The target is a RiboL-PSP-HEPN domain-containing protein from Gammaproteobacteria, possibly a single domain of it. Its binding site is a mostly helical surface, bordered by strand and loop residues, which an 80-residue minibinder faces with its β-strands.

Target sequence: MNYEDLTQEEFDVFVTGELTHRALALEDQVNAIISEYFIGNMNSKEDDFRRLILDRDGLTSQDKIEIVRAMIPIFGQSAKDSNLKKILNEVEKFKSLRNAMAHGQCRTDKADPLRLKLRMVTRSGKEKIFDITPDSHRNTIAEVDELIKRLTEARDCVCDY

Starting binder: MEELKKALKKFPEVSEELIDAIFSDGKINKAETKAHAGFLVTQYIIRLKYKDEDGKKMQHIMVVFILGDKAFLVSAPYEL

Predicted structure:
């Protein structure tokens, strides 16, 4: 994608879309680990399990990550071999960026219109700054696309596929 | 859903066969969100499960953004 041809508004929307898309892909793999452990692969009840249990309003994407983290001891050596703990930490890091894009305040500089400075204030009052440019976004997308592959491979490893 | 169908037809990478599959078998969620400049963006999230030529379970995840008279597509297949 040549982000440099976009207007500031188009860049904002396209970055949002690409981060959202990858967040959905990561969440689907987290859901798959949970589903395959509790009800098995290709179970006819998978759609109901996802709708009624995993996708309830009270169960956040962070809650799902923590559920998989709690499952690491159960997976044992396969979680170590697939590096699942590190992968989940990277998923959390990506979620922080995606949350800043969705909920943070954006500052722009007229001299650099394709730079999105996202600011979030944590519950403890600390400030997080994310600085998105065409180059940094390309790197982010490459990293998360690799992370999705690694998470899928870890899923296959821990779920006795 | 005529809005989404019109948008999907604008993307050369989206075949009529894929559009038919999306509306017959896909899961579609619609939302409106504010971009950072404050303008409204209509967003469609599409999930469509299928099997590839080798029988491997796959899913299209698609995000369609509508901004005025322009539409944007982010789409990729993922292994399930």
């Amino acid at each position: 994608m040549n982000y440099e041809d976009l207007t500031q508004e188009e860049f904002d929307v396209f970055v949002t879309g690409e981060l959202t898309h990858r967040a959905l892909a990561l969440e689907d793999q987290v859901n798959a680990i949970i589903s395959e452990y509790f009800i098995g692969n290709m179970n006819s009840k998978e759609d109901d399990f996802r709708r009624l249990i995993l996708d309830r309003d009270g169960l956040t994407s962070q809650d799902k990550i923590e559920i998989v983290r709690a499952m690491i001891p159960i997976f044992g050596q396969s979680a170590k071999d697939s590096n699942l703990k590190k992968i989940l930490n990277e998923v959390e890091k990506f979620k922080s960026l995606r949350n800043a894009m969705a909920h943070g305040q954006c500052r722009t500089d007229k001299a650099d219109p394709l730079r999105l400075k996202l600011r979030m204030v944590t519950r403890s009052g600390k400030e997080k700054i994310f600085d998105i440019t065409p180059d940094s976004h390309r790197n982010t997308i490459a990293e998360v696309d690799e992370l999705i592959k690694r998470l899928t491979e870890a899923r296959d490893c821990v779920c006795d596929y | 859903m005529e809005e989404l169908k019109k948008a999907l037809k604008k993307f050369p990478e989206v075949s009529e066969e894929l559009i038919d599959a999306i509306f017959s078998d896909g899961k579609i969620n619609k939302a409106e969100t504010k971009a950072h400049a404050g303008f409204l963006v209509t967003q469609y999230i599409i999930r469509l499960k299928y099997k590839d030529e080798d029988g491997k379970k796959m899913q299209h995840i698609m995000v369609v953004f509508i901004l005025g008279d322009k539409a944007f597509l982010v789409s990729a297949p993922y292994e399930l």

Every structure and binding outcome here is predicted by computation, not measured. Each mutant is built on, and compared with, the best design so far. Mutated residues belong to the binder, and the partners they contact belong to the target.

## Mutant 1: positions 72 and 79

We begin with p.Phe72Tyr + p.Glu79Asp. Phe72 rests against Glu10 and Phe14, while Glu79 makes a backbone hydrogen bond to Gln29 and lies near the similarly charged Asp156.

This binder is predicted to engage the target less tightly. Tyr72 adds a hydrogen bond to Glu10, but Asp79 only grazes Gln29. The lost backbone bond may be the cost, though neither mutation is tested alone.

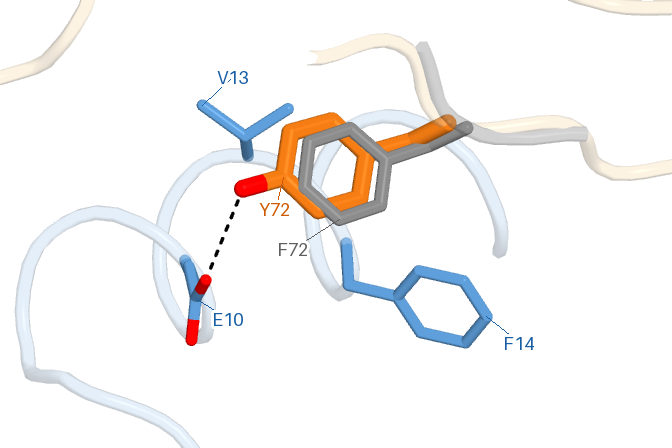
Close-up of p.Phe72Tyr by Glu10, Val13 and Phe14, with the old side chain gray, the new one orange and target residues blue. The close-ups each come from a single predicted structure, whose polar contacts are dashed; the text counts only contacts that most of the models share.

## Mutant 2: positions 45 and 73

In p.Ile45Leu + p.Leu73Ala, Ile45 starts out against Leu24, and Leu73 hardly reaches Phe14.

Introducing the pair is expected to lower binding sharply. Leu45 leaves Leu24 and merely brushes Thr20, while Ala73 remains marginal. Isoleucine's β-branched shape may suit this strand better, and shrinking Leu73 could also weaken the binder's own packing.

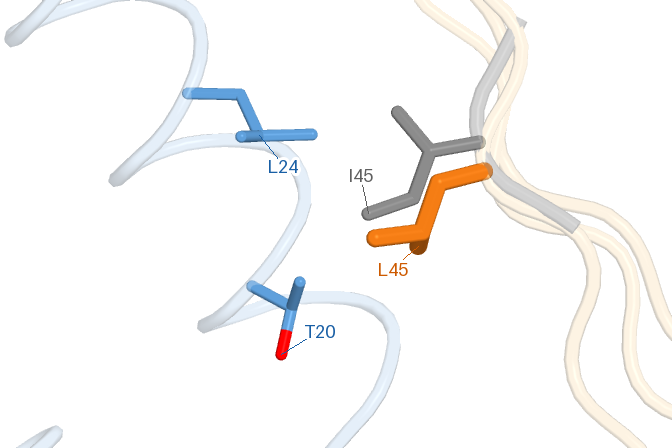
p.Ile45Leu beside target Thr20 and Leu24.

## Mutant 3: positions 39 and 61

Next is p.Phe39Val + p.Ile61Val. Phe39 covers Glu9 and Val13. Ile61 lies against His21, Leu24 and Ala25, with a backbone hydrogen bond to His21.

The pair leaves the modelled hold much looser. Val39 loses Val13, and Val61 loses Ala25. Both smaller side chains probably leave nonpolar surface uncovered.

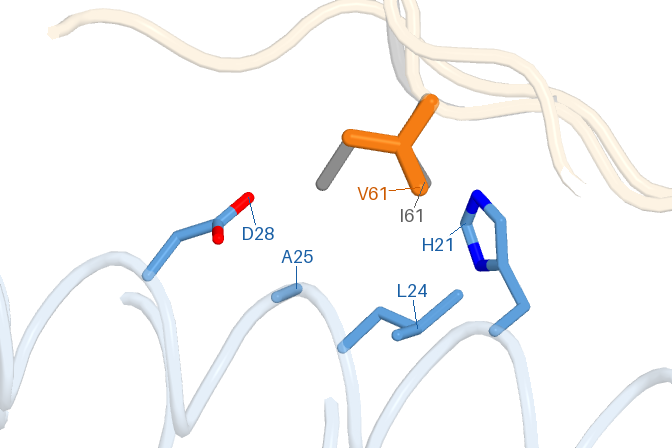
p.Ile61Val with target His21, Leu24, Ala25 and Asp28.

## Mutant 4: positions 45 and 47

The mutations p.Ile45Leu + p.Arg47Glu replace the isoleucine touching Leu24 and the arginine that forms a salt bridge with Asp28.

The predicted grip loosens greatly. No reliable bound arrangement emerges, so new contacts cannot be read. Leu45 is shared with mutant 2, which casts suspicion on it without proving it responsible.

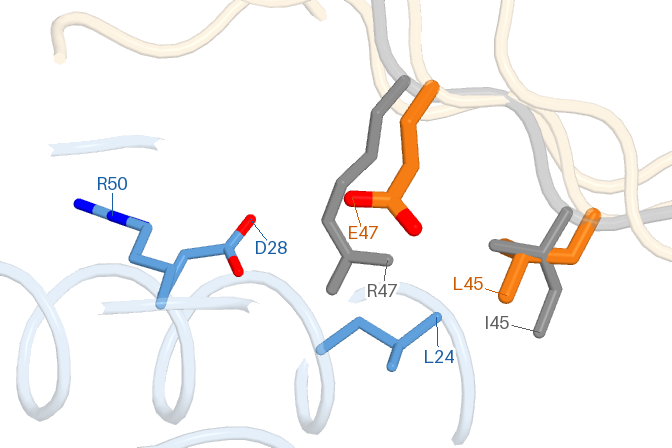
p.Arg47Glu + p.Ile45Leu near target Leu24, Asp28 and Arg50.

## Mutant 5: positions 47 and 61

With p.Arg47Asn + p.Ile61Leu, we revisit the salt bridge to Asp28 and the packing against His21, Leu24 and Ala25.

Computed binding goes far down. Asn47 scarcely reaches Asp28. Leu61 keeps the same partners, but binder Ala76 loses its backbone hydrogen bond to His21. Altered branching at 61 may disturb the fit, though the contacts do not settle the cause.

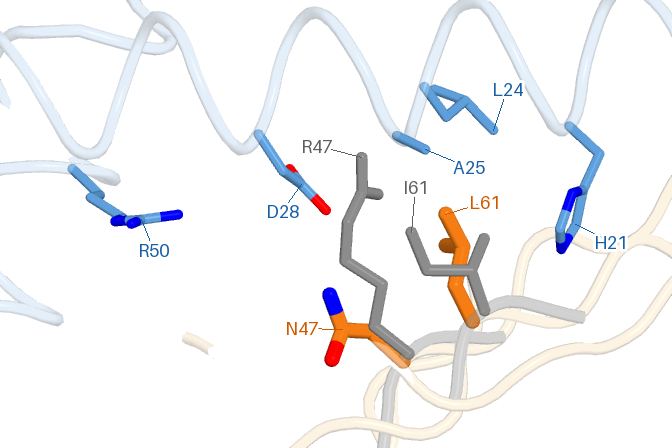
p.Ile61Leu + p.Arg47Asn among target His21, Leu24, Ala25, Asp28 and Arg50.

## Mutant 6: positions 72 and 78

Consider p.Phe72Met + p.Tyr78Lys. Phe72 touches Glu10 and Phe14. Tyr78 hydrogen-bonds to His21 and lies against it, Ala25 and Ile148.

Predicted binding is judged far worse. Met72 keeps its partners and adds Val13, whereas Lys78 finds no lasting contact. Vacating the patch around Ala25 is a plausible cause, although losing the ring at 72 may contribute.

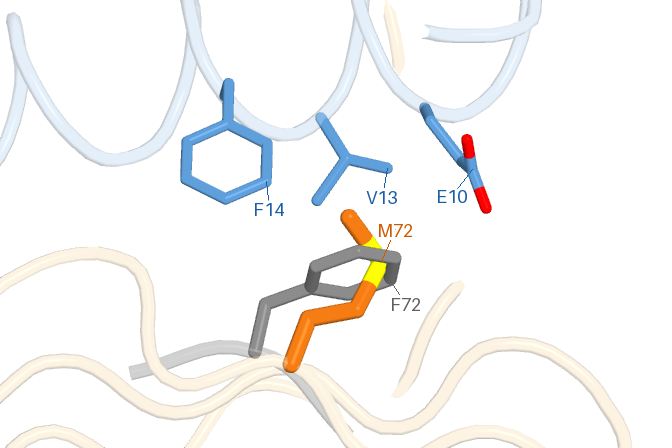
p.Phe72Met against target Glu10, Val13 and Phe14.

## Mutant 7: positions 36 and 74

Now take p.His36Asn + p.Val74Thr. His36, in a loop, hydrogen-bonds to Asp12 and the Met101 backbone, and also touches Cys106 and Leu118. Val74 meets Phe14, Glu18 and His21.

This binder is predicted to engage the target more tightly, and both mutations are carried forward. Asn36 gives up Met101 but keeps Asp12 and adds a hydrogen bond to Thr16. Thr74 hydrogen-bonds to His21 and Arg22. Binder Ala37 gains a backbone bond to Asp12, while binder Ile61 and Ala76 lose theirs to His21. Compact polar side chains seem to suit these polar surroundings.

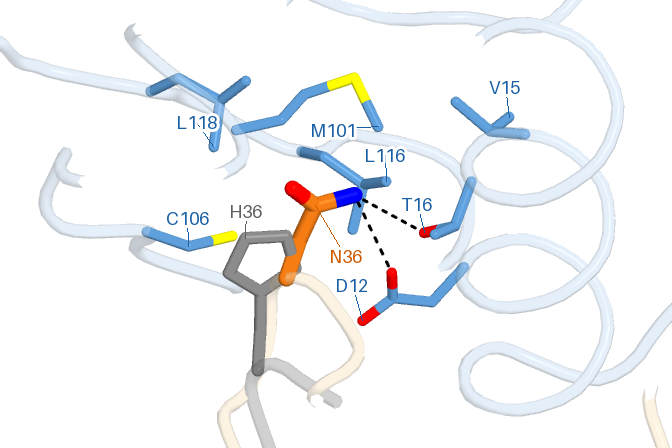
p.His36Asn among target Asp12, Thr16, Met101, Cys106 and Leu118.

## Mutant 8: positions 43 and 47

In p.Gln43Met + p.Arg47Asn, the outgoing glutamine skims Thr20 and the arginine pairs with Asp28.

Introducing these mutations is expected to lower binding. Neither new side chain holds a steady contact. The salt bridge disappears, but we cannot separate that from any effect of Met43 or of asparagine's poor strand preference.

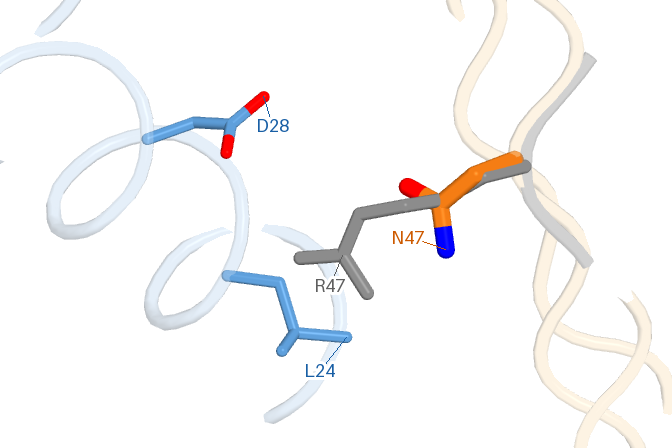
p.Arg47Asn near target Leu24 and Asp28.

## Mutant 9: positions 35 and 79

The next pair is p.Ala35Met + p.Glu79Arg. Ala35 barely reaches Asp12 and Thr16. Glu79 bonds to Gln29 through its backbone, with its charge close to Asp156.

The modelled hold becomes tighter, and both mutations are kept. Met35 settles against Asp12, Val13 and Thr16. Arg79 retains the backbone bond, touches Thr152 and forms a salt bridge with Asp156, despite nearby Arg155. Added packing and relieved repulsion may both help, outweighing lost contacts from binder Val41 to Val13 and binder Thr74 to Arg22.

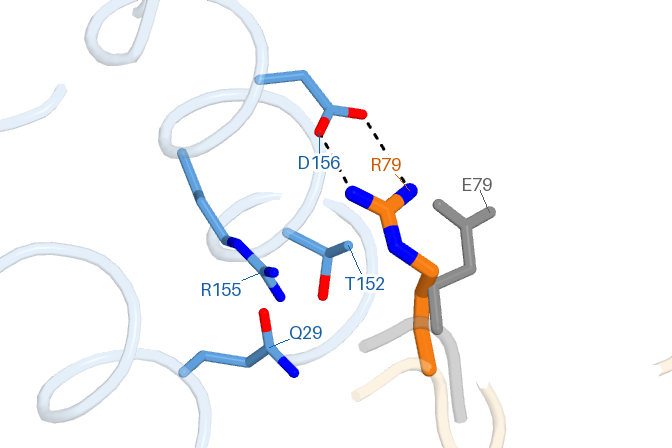
p.Glu79Arg with target Gln29, Thr152, Arg155 and Asp156.

## Mutant 10: positions 35 and 72

Here p.Met35Lys + p.Phe72Arg replaces the methionine on Asp12, Val13 and Thr16, and the ring on Glu10, Val13 and Phe14.

The predicted grip loosens. Lys35 forms a salt bridge with Asp12 and a hydrogen bond to the Met101 backbone, but binder Asn36 loses Asp12. Arg72 retains only Phe14. The new charge pair apparently cannot repay the lost packing and loop bonds.

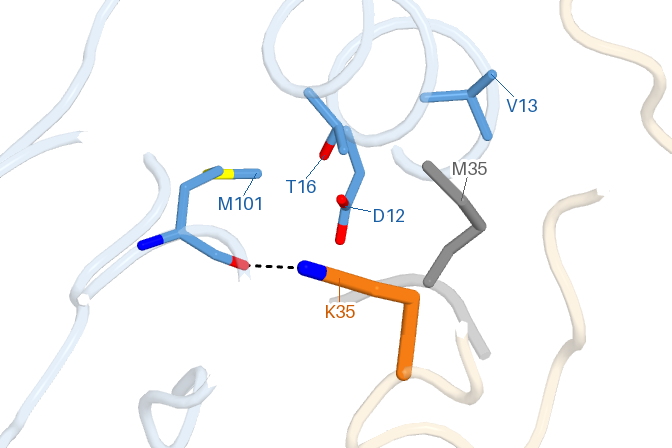
p.Met35Lys beside target Asp12, Val13, Thr16 and Met101.

## Mutant 11: positions 47 and 78

With p.Arg47Thr + p.Tyr78Arg, we change Asp28's salt-bridge partner and the tyrosine on His21, Ala25 and Ile148.

Computed binding stays about the same, and the pair is not kept. Thr47 has no stable partner. Arg78 preserves the His21 and Ala25 contacts and pairs with Asp145, though it approaches Arg22. Binder Lys49 gains a salt bridge to Asp47, and backbone bonds to His21 return. These gains may offset the losses.

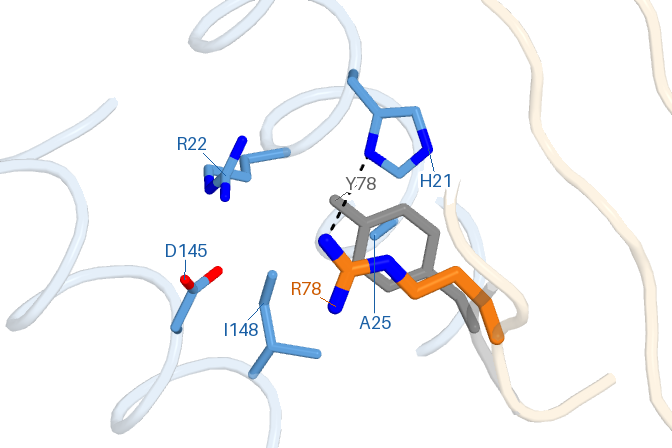
p.Tyr78Arg with target His21, Arg22, Ala25, Asp145 and Ile148.

## Mutant 12: positions 78 and 79

The pair p.Tyr78Phe + p.Arg79Ala alters the tyrosine hydrogen-bonded to His21 and the arginine paired with Asp156.

Predicted binding is judged roughly equivalent, so the best design so far stands. Phe78 holds only Ala25, and Ala79 keeps the backbone bond to Gln29. Binder Ile61 and Ala76 regain their backbone bonds to His21, perhaps compensating. Neither the hydroxyl nor this salt bridge appears essential.

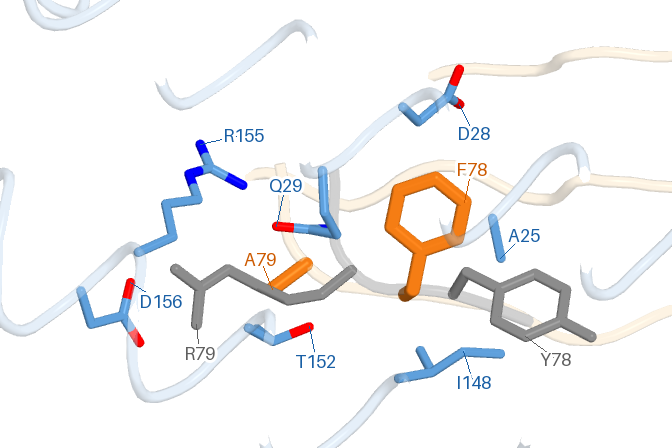
p.Tyr78Phe + p.Arg79Ala near target Ala25, Gln29, Ile148 and Asp156.

## Mutant 13: positions 72 and 78

In p.Phe72Tyr + p.Tyr78Asp, the original rings cover Glu10, Val13 and Phe14, and His21, Ala25 and Ile148, respectively.

This binder is predicted to engage the target less tightly. Tyr72 keeps its packing and hydrogen-bonds to Glu10, but Asp78 only brushes His21 and Ala25. A short, charged side chain probably covers this patch poorly.

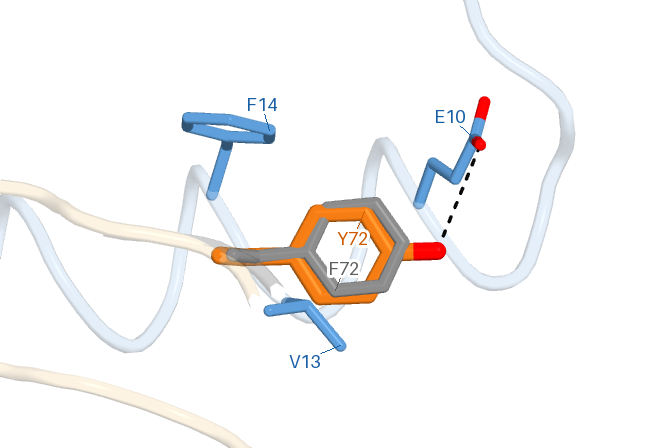
p.Phe72Tyr beside target Glu10, Val13 and Phe14.

## Mutant 14: positions 47 and 73

Next, p.Arg47Glu + p.Leu73Val changes the arginine paired with Asp28 and the leucine that skims Phe14.

These mutations are expected to leave binding about intact, and are not retained. Glu47 puts like charge near Asp28, Val73 stays peripheral, and binder Lys49 gains a salt bridge to Asp47. Charge reversal seems tolerable here, which adds to the suspicion on Leu45 in mutant 4, although the background differs.

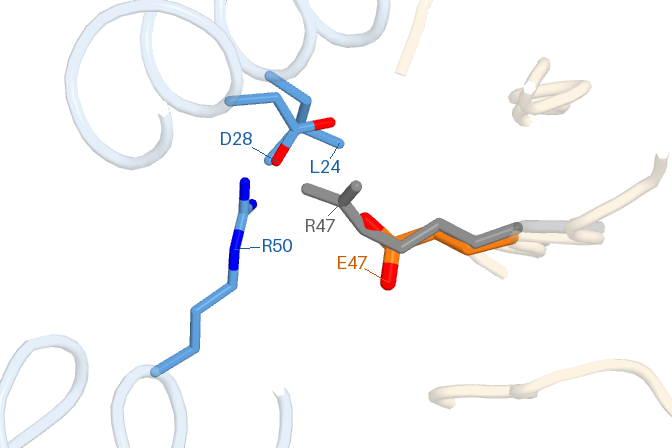
p.Arg47Glu near target Leu24, Asp28 and Arg50.

## Mutant 15: positions 72 and 77

With p.Phe72Tyr + p.Pro77Asp, we replace the ring on Glu10, Val13 and Phe14, and a proline with no steady partner.

The modelled hold becomes tighter, and both mutations are carried forward. Tyr72 again hydrogen-bonds to Glu10, while Asp77 stays off the target. Binder Lys49 and Lys57 gain salt bridges to Asp47 and Glu46, and binder Leu80 meets Asp28. Removing proline may let the strand settle differently. Tyr72 also appears in two mutants that fare worse, so it cannot simply take the credit.

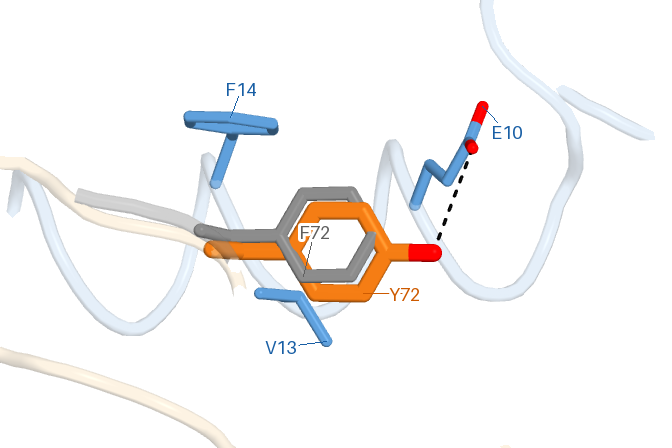
p.Phe72Tyr facing target Glu10, Val13 and Phe14.

## Mutant 16: positions 65 and 76

In p.Phe65Met + p.Ala76Val, Phe65 initially spans Val13, Thr16 and Gly17, and Ala76 scarcely touches His21.

The predicted grip loosens. Met65 loses Gly17. Val76 presses against His21, while binder Tyr78 loses its hydrogen bond there. A flat ring may cover the glycine better, and valine may crowd the histidine.

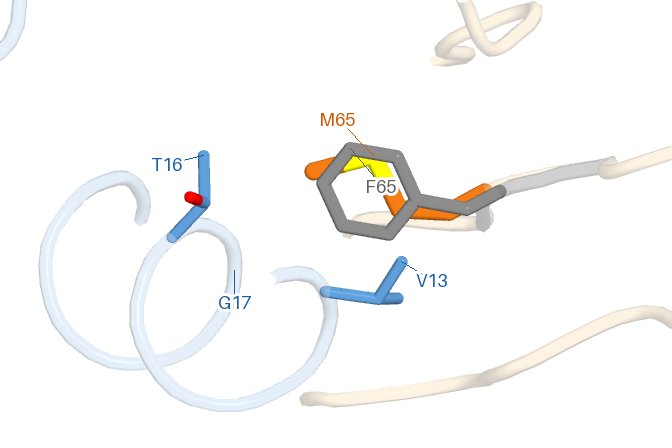
p.Phe65Met over target Val13, Thr16 and Gly17.

## What this target favors

The best design overall is mutant 15, carrying p.Ala35Met + p.His36Asn + p.Phe72Tyr + p.Val74Thr + p.Pro77Asp + p.Glu79Arg. Its predicted binding is far better than the start's, and its interface is modelled with confidence.

Final binder: MEELKKALKKFPEVSEELIDAIFSDGKINKAETKMNAGFLVTQYIIRLKYKDEDGKKMQHIMVVFILGDKAYLTSADYRL

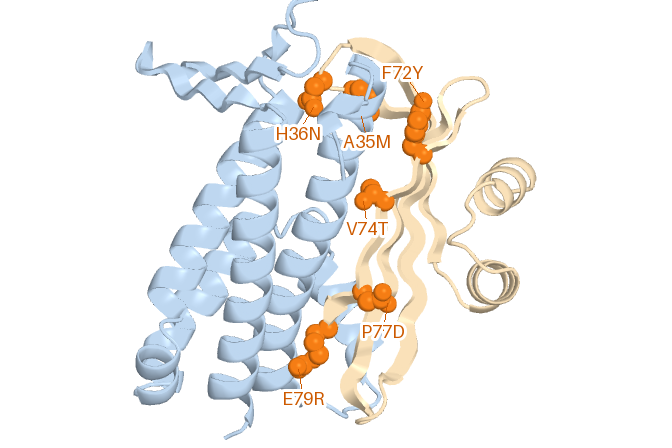
The final complex, with the target pale blue, the binder pale orange and side chains that differ from the start as orange spheres.

Because mutations come in pairs, preferences at single positions remain inferences. The predictions favor nonpolar cover along the target helix running from Glu9 to Gln29: binder Met35 and aromatic rings at 39, 65 and 72 around target Val13, isoleucines at 45 and 61 against Leu24, and a large side chain at 78 that stays on Ala25.

They also favor compact hydrogen-bonding groups, with binder Asn36 at target Asp12 and Thr16, and binder Thr74 at His21. Position 79 does best when its backbone reaches target Gln29 and its side chain is not acidic. The salt bridges from binder 47 and 79 appear replaceable.

The changes to avoid, on these predictions, are shrinking or rebranching the nonpolar contacts, trading packing for positive charge at 35 and 72, placing asparagine at 47, and putting lysine or aspartate at 78.